# Substitutions in a nanobody against a PilZ domain-containing protein

The target is a PilZ domain-containing protein: MVSEGVRTVLSSMRKHNRRTMVQPAVLGIGSFDFECTAYDVSLGGIRIKADLPVERNASVYVQMRHRLRQNAKVVWAADGFMGLRFIDPPEKVKMGLGSLSNGLN

The starting nanobody, numbered sequentially along its chain: QWQLVESGGGLVQAGGSLRLSCTASGFTFSDLMLGWYRQTAGNEREWVAWIFFDGSTKYADSVKGRFTISRDNAKNTVYLQMNSLKPEDTAVYYCAAAARDEETGIHKMYWGQGTPVTVSS

Here is the predicted structure of the unmutated complex.
Amino acid sequence: MVSEGVRTVLSSMRKHNRRTMVQPAVLGIGSFDFECTAYDVSLGGIRIKADLPVERNASVYVQMRHRLRQNAKVVWAADGFMGLRFIDPPEKVKMGLGSLSNGLN
Amino acid sequence: QWQLVESGGGLVQAGGSLRLSCTASGFTFSDLMLGWYRQTAGNEREWVAWIFFDGSTKYADSVKGRFTISRDNAKNTVYLQMNSLKPEDTAVYYCAAAARDEETGIHKMYWGQGTPVTVSS
Repeated sequence: MVSEGVRTVLSSMRKHNRRTMVQPAVLGIGSFDFECTAYDVSLGGIRIKADLPVERNASVYVQMRHRLRQNAKVVWAADGFMGLRFIDPPEKVKMGLGSLSNGLN
Repeated sequence: QWQLVESGGGLVQAGGSLRLSCTASGFTFSDLMLGWYRQTAGNEREWVAWIFFDGSTKYADSVKGRFTISRDNAKNTVYLQMNSLKPEDTAVYYCAAAARDEETGIHKMYWGQGTPVTVSS
């Protein structure tokens, strides 16, 4: 009964709203921390610019200035950008985003 | 003061080859992760090839099988061997290094000035 088309519609109905910004951040890959820039954020994910070769589904973390690390998976990477999906619960994501999470649901 | 100095760029016909070199100074070279990036007019810089301090490599899909990155720690030099060049490979090629910032422990990217490569049809 549940088709790929229905699954796609259900996923889009559950999308978090997003905030556009330009903020410095840290991308953690394995034991290494790298400077990066965050461009979009939601409670479900973040789009960053990081000129690093990562594989899809790689486990990473992202950390905004002086806040908690947020665990994530790489969903896509193209043109120097990465889309990351947070795997932490929304309340922890809010703590990691701070005021950037105001108005996000 | 650190330096990254690229060389080896130029004009080449499609199907030809070039070898780019980048010599690093002011770093502990064996601790670096190194890469090559390229930029076409009006576009963001994109990664091409990357080599870790353990010698393992990664390549962008558009260059796999044609480009080879390598490093020579004794010469503080990273290379990009570019074979079977296409007009689409025309760009300014930048050497990049990732080094750990002593104060923060965060790896920071460092960039060379770039070396232009033109591939004519």

All structures and binding changes are computed by a structure prediction model, not measured.

1. The first candidate combines K58Y in the nanobody's CDR2 loop with A98L in CDR3. The starting design is the template, and it has no reliable placement on the target, so its residues have no assignable contacts. The candidate ranks lower. It too remains unplaced, leaving the result unexplained.

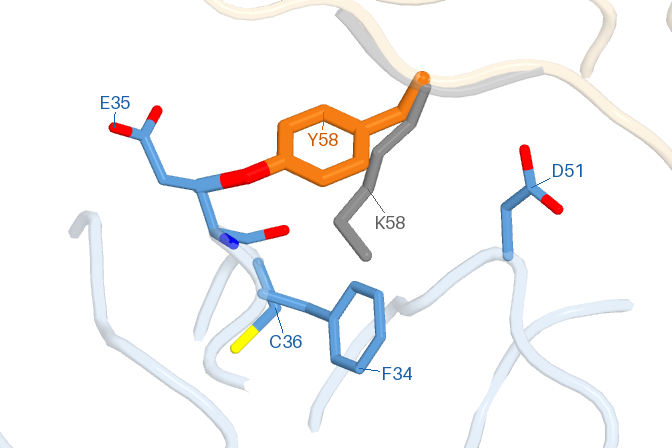
K58Y in superimposed designs, with the old side chain gray, the new one orange and target Phe34, Glu35, Cys36 and Asp51 blue. Each close-up shows one of several predicted models, with close polar atoms joined by dashes; the description keeps to bonds found in a majority of the models.

2. I106Y and K108Y put tyrosines in place of a branched hydrophobic residue and a cation in CDR3, neither with known partners. Predicted affinity decreases. The added aromatic surface yields no dependable binding mode.

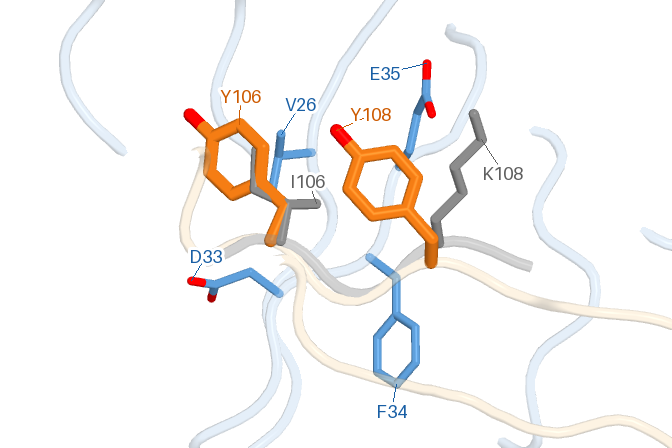
I106Y and K108Y with target Val26, Asp33, Phe34 and Glu35.

3. M33W enlarges a CDR1 side chain, while H107I replaces a polar CDR3 ring with a hydrocarbon. The predicted effect is negative. With contacts undefined before and after, neither substitution can be singled out.

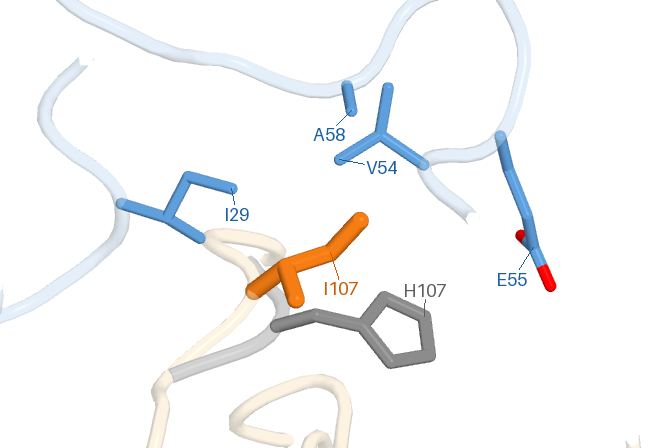
H107I in superimposed designs, with target Ile29, Val54, Glu55 and Ala58.

4. F53L removes an aromatic ring from CDR2, and I106E introduces an acid into CDR3. This candidate is inferior by the score, and its position on the target stays uncertain.

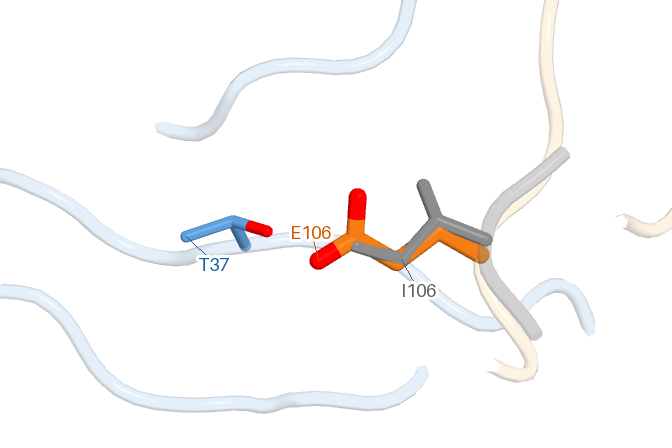
I106E in superimposed designs, with target Thr37.

5. At the same positions, F53W supplies a larger ring and I106N a neutral amide. The pair ranks below the template. No reliable contacts emerge, although the loss of isoleucine's compact hydrophobic shape may contribute.

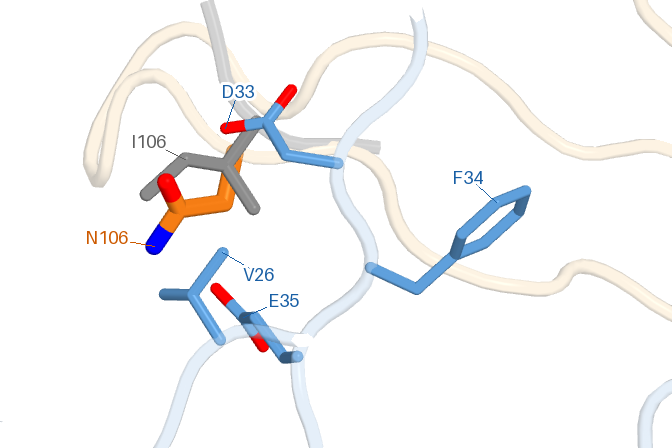
I106N with target Val26, Asp33, Phe34 and Glu35.

6. M33F exchanges the flexible CDR1 methionine for a rigid ring, and I106K adds a positive charge to CDR3. Predicted affinity decreases, again without a settled placement. Aromatic, acidic, amide and basic replacements of Ile106 all accompany losses, suggesting a preference for isoleucine, though none is tested alone.

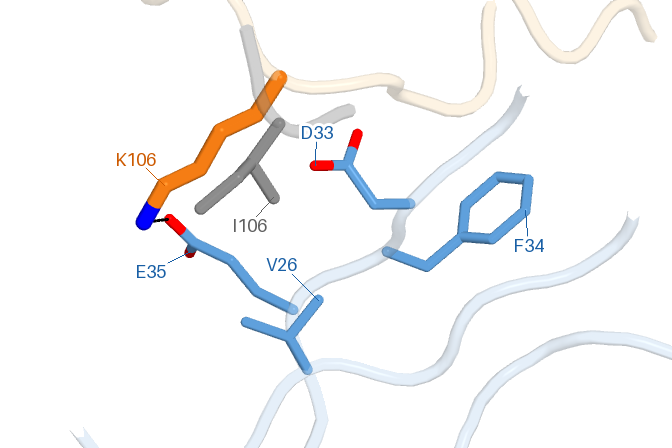
I106K with target Val26, Asp33, Phe34 and Glu35.

7. W50M removes a broad aromatic surface from CDR2, while K108S shortens and neutralizes a CDR3 side chain. The effect on predicted binding is negative. The modelled complex is too uncertain to show why.

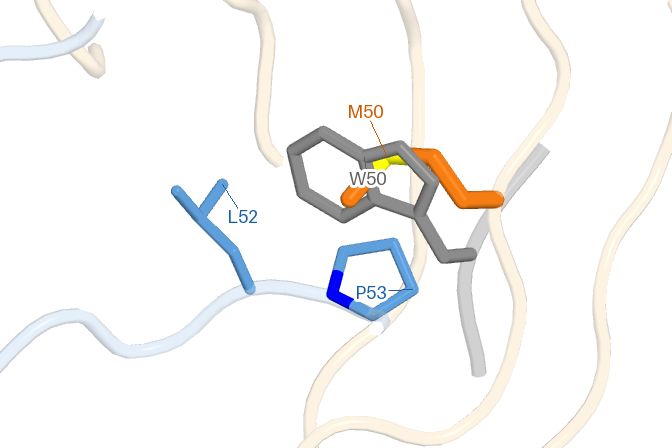
W50M with target Leu52 and Pro53.

8. F52Y adds a hydroxyl in CDR2, and H107R replaces the CDR3 histidine with a longer, positively charged residue. Neither original residue has defined contacts. The candidate ranks higher and becomes the template.

The nanobody now adopts a credible placement. Its Arg107 rests against target Phe34 and forms backbone-to-backbone hydrogen bonds with target Asp33 and Glu35, as neighboring strands do in a sheet. Binder Tyr52 makes no consistent target contact. The strand pairing plausibly anchors CDR3, but the two substitutions arrive together, and the tyrosine may help indirectly.

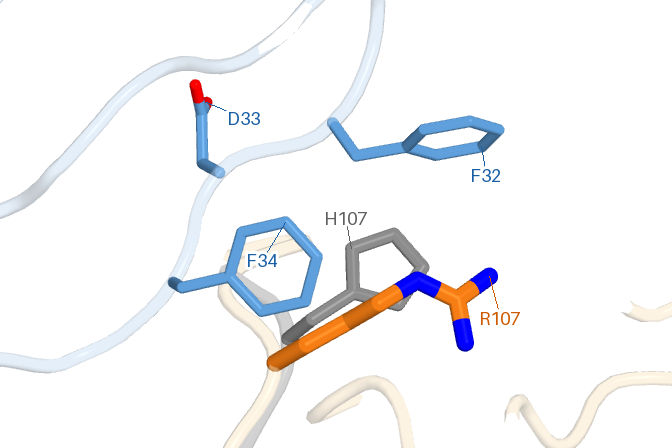
H107R with target Phe32, Asp33 and Phe34.

9. M33L alters a CDR1 residue that lies against target Phe32 and Phe34, and K108R alters a CDR3 residue touching target Glu35. Predicted affinity decreases, so the template stands.

Arg108 gains a salt bridge to Glu35, and binder Tyr52 reaches Phe32, but Leu33 retains only the Phe32 contact. Binder Asp101 also comes close to Glu35. Repulsion between these acids, or the lost packing on Phe34, may outweigh the gains.

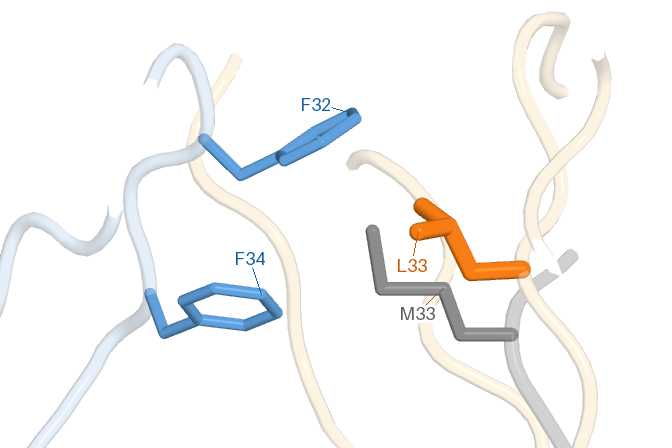
M33L with target Phe32 and Phe34.

10. Y52S removes a CDR2 ring with no persistent partner, and I106D replaces a CDR3 residue nestled against target Val26, Asp33, Phe34 and Glu35. The candidate ranks far lower and loses its defined placement. Aspartate probably sacrifices hydrophobic packing while bringing negative charge near two target acids, although the missing tyrosine may also matter.

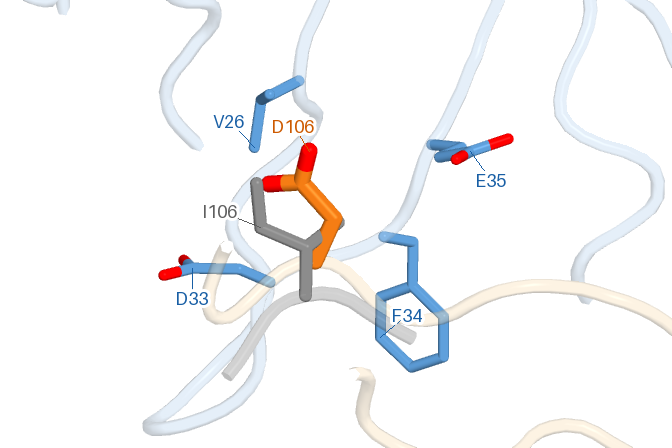
I106D in superimposed designs, with target Val26, Asp33, Phe34 and Glu35.

11. M33P replaces the methionine spanning target Phe32 and Phe34, while R107F changes the residue paired with the target strand. The predicted effect is strongly negative, and no trustworthy contacts remain. Proline restricts the backbone and lacks methionine's reach, so it may disturb the packing on both rings. The share due to Phe107 is unknown.

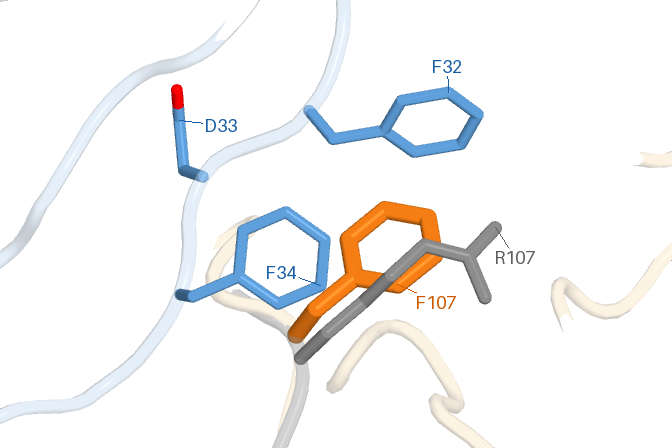
R107F with target Phe32, Asp33 and Phe34.

12. In CDR3, A98M lengthens a side chain touching target Phe34, and K108Q neutralizes one touching target Glu35. By the score, the candidate is greatly inferior. It cannot be placed reliably, perhaps because methionine crowds a space suited to a methyl group and glutamine gives up the attraction to the acid.

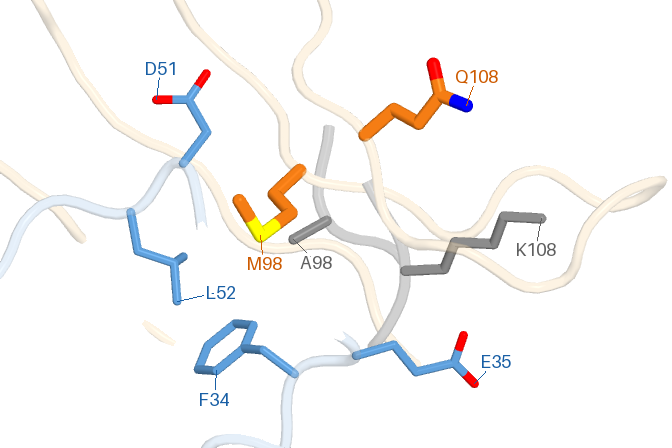
A98M and K108Q with target Phe34, Glu35, Asp51 and Leu52.

13. In CDR2, Y52F restores the original residue at a position without steady contact, and F53D replaces a ring lying against target Phe32 with a small acid. Predicted affinity decreases sharply, and the binding mode becomes uncertain. Loss of either the hydroxyl or the ring contact could be responsible.

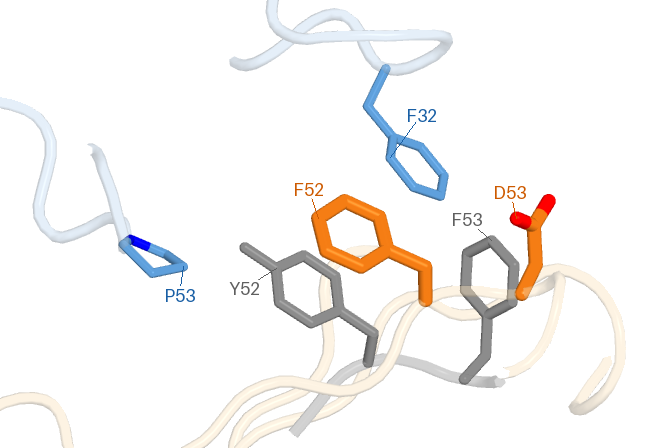
Y52F and F53D with target Phe32 and Pro53.

14. M33I puts a branched side chain where methionine meets target Phe32 and Phe34, while R107L removes the charge from the strand-pairing residue beside Phe34. The candidate ranks much lower, with no dependable placement. Branching next to the backbone may fit position 33 poorly, or leucine may cover the target ring less well than arginine.

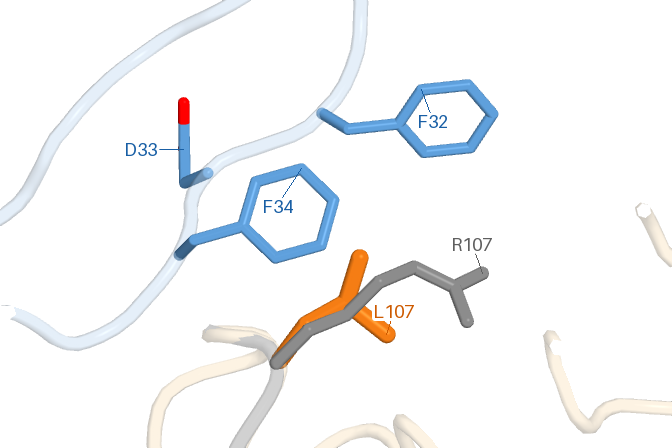
R107L with target Phe32, Asp33 and Phe34.

15. M33L and F53D are now combined. In the template, Met33 touches target Phe32 and Phe34, and Phe53 touches Phe32. Predicted affinity increases, and both substitutions are carried forward.

Leu33 contacts both target rings this time, and Asp53 stays against Phe32, which binder Tyr52 and Arg107 now also reach. The smaller residue at 53 may let its neighbors close around that ring. Each substitution previously accompanied a loss, so context evidently matters, and suspicion in candidate 13 shifts toward Y52F.

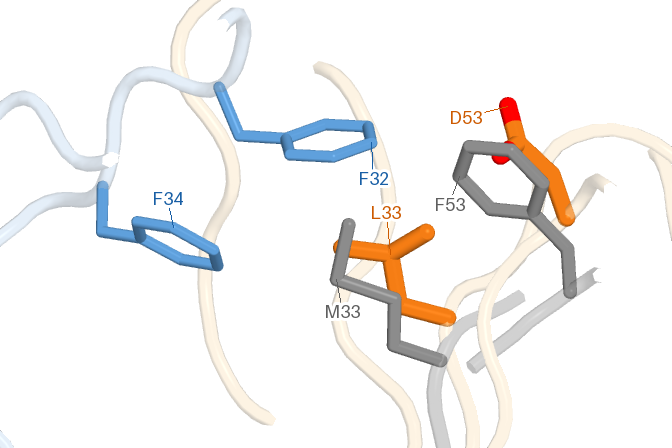
M33L and F53D with target Phe32 and Phe34.

16. D101N neutralizes a CDR3 acid with no stable target contact, and K108R replaces the lysine lying against target Glu35. The predicted effect is positive, making this candidate the template.

Arg108 keeps that packing and adds a salt bridge to Glu35, while Asn101 has no steady partner. The same bridge in candidate 9 came with Asp101 near Glu35, so the amide plausibly permits the attraction without the repulsion. The two candidates also differ at position 53, which leaves this reading unproven.

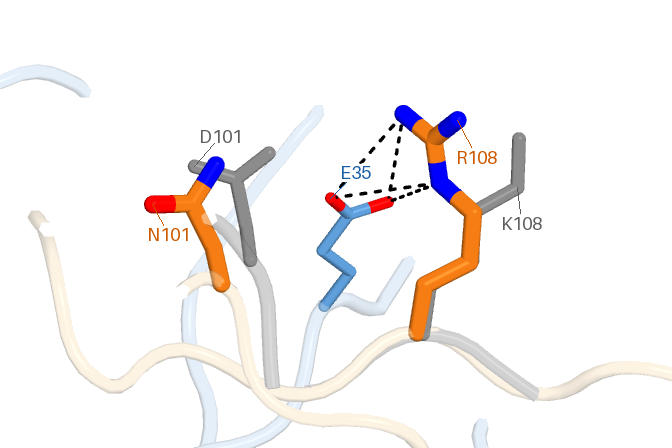
D101N and K108R with target Glu35.

17. D53Y replaces an aspartate that only grazes target Phe32 in this template. R107Y replaces the arginine that contacts target Phe32 and Phe34 and pairs with the strand. The candidate is inferior by the score.

Tyr53 lies against Phe32, and Tyr107 preserves the backbone hydrogen bonds and ring contacts while adding packing on target Asp33. However, binder Ala98 loses contact with Phe34. The bulky rings may shift the interface enough to loosen that close fit.

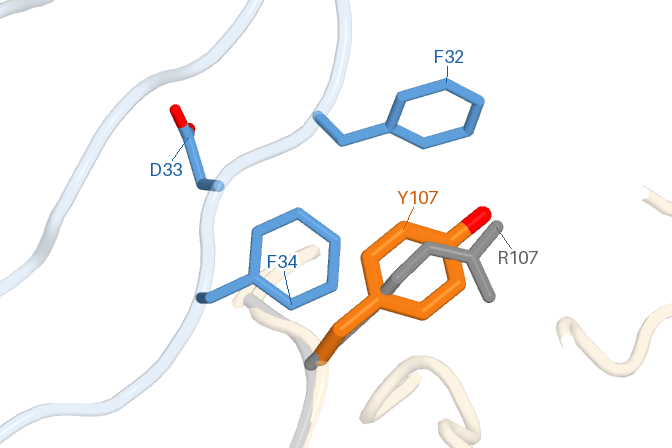
R107Y with target Phe32, Asp33 and Phe34.

18. R107P changes the residue hydrogen-bonded to the backbone of target Asp33 and Glu35, and R108K returns the salt-bridging partner of Glu35 to lysine. Predicted affinity decreases steeply, and the placement is no longer reliable. Proline is the likelier cause, since it lacks the backbone NH needed for strand pairing, whereas earlier templates dock with Lys108.

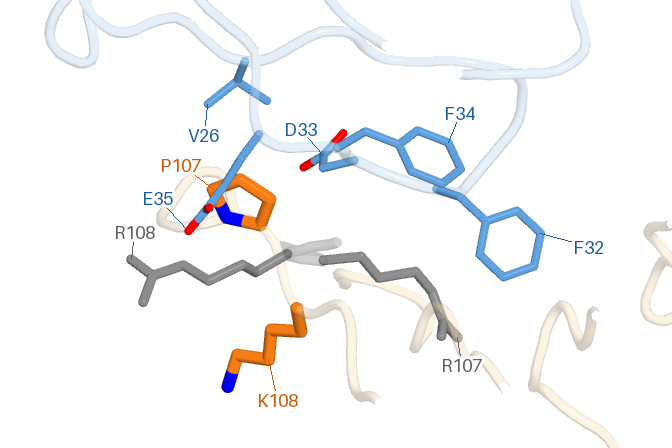
R107P and R108K with target Val26, Phe32, Asp33, Phe34 and Glu35.

The best design overall is candidate 16, carrying M33L, F52Y, F53D, D101N, H107R and K108R. It ranks far higher than the start, and its interface is predicted with moderate confidence.

Its sequence is: QWQLVESGGGLVQAGGSLRLSCTASGFTFSDLLLGWYRQTAGNEREWVAWIYDDGSTKYADSVKGRFTISRDNAKNTVYLQMNSLKPEDTAVYYCAAAARNEETGIRRMYWGQGTPVTVSS

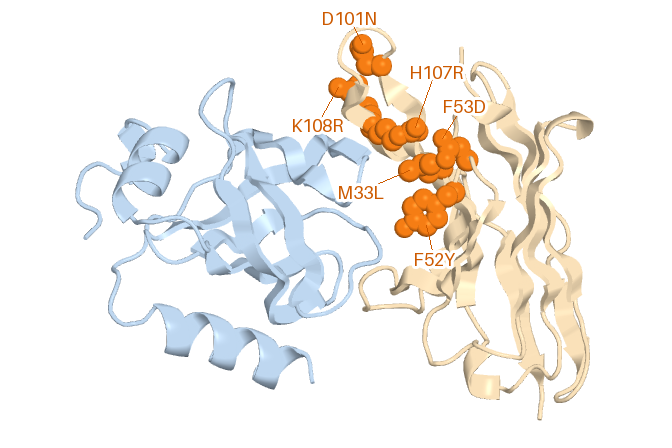
The final complex, with the target pale blue, the nanobody pale orange and side chains that differ from the start as orange spheres.

The predictions favor a binder whose CDR3 pairs with the target strand from Phe32 to Glu35. This calls for hydrophobic isoleucine at 106, arginine at 107 with its backbone available for hydrogen bonding, and arginine at 108 facing Glu35, accompanied by neutral Asn101. The two target phenylalanines are best enclosed by binder Leu33, Tyr52 and a small Ala98, with compact Asp53 favored alongside that leucine and tyrosine.

Unchanged binder residues complete the modelled interface. Trp47 and Trp50 cover target Pro53, with Trp50 also reaching target Leu52. Tyr37 and Trp111 meet target Asp51, the tyrosine hydrogen-bonding to its backbone, and Glu44 touches target Asp79.

With the caution that every substitution is tested in a pair, the predictions disfavor proline at 33 or 107, polar or aromatic replacements at 106, added bulk at 98, loss of Tyr52, an uncharged residue at 108, and acidic side chains near target Glu35.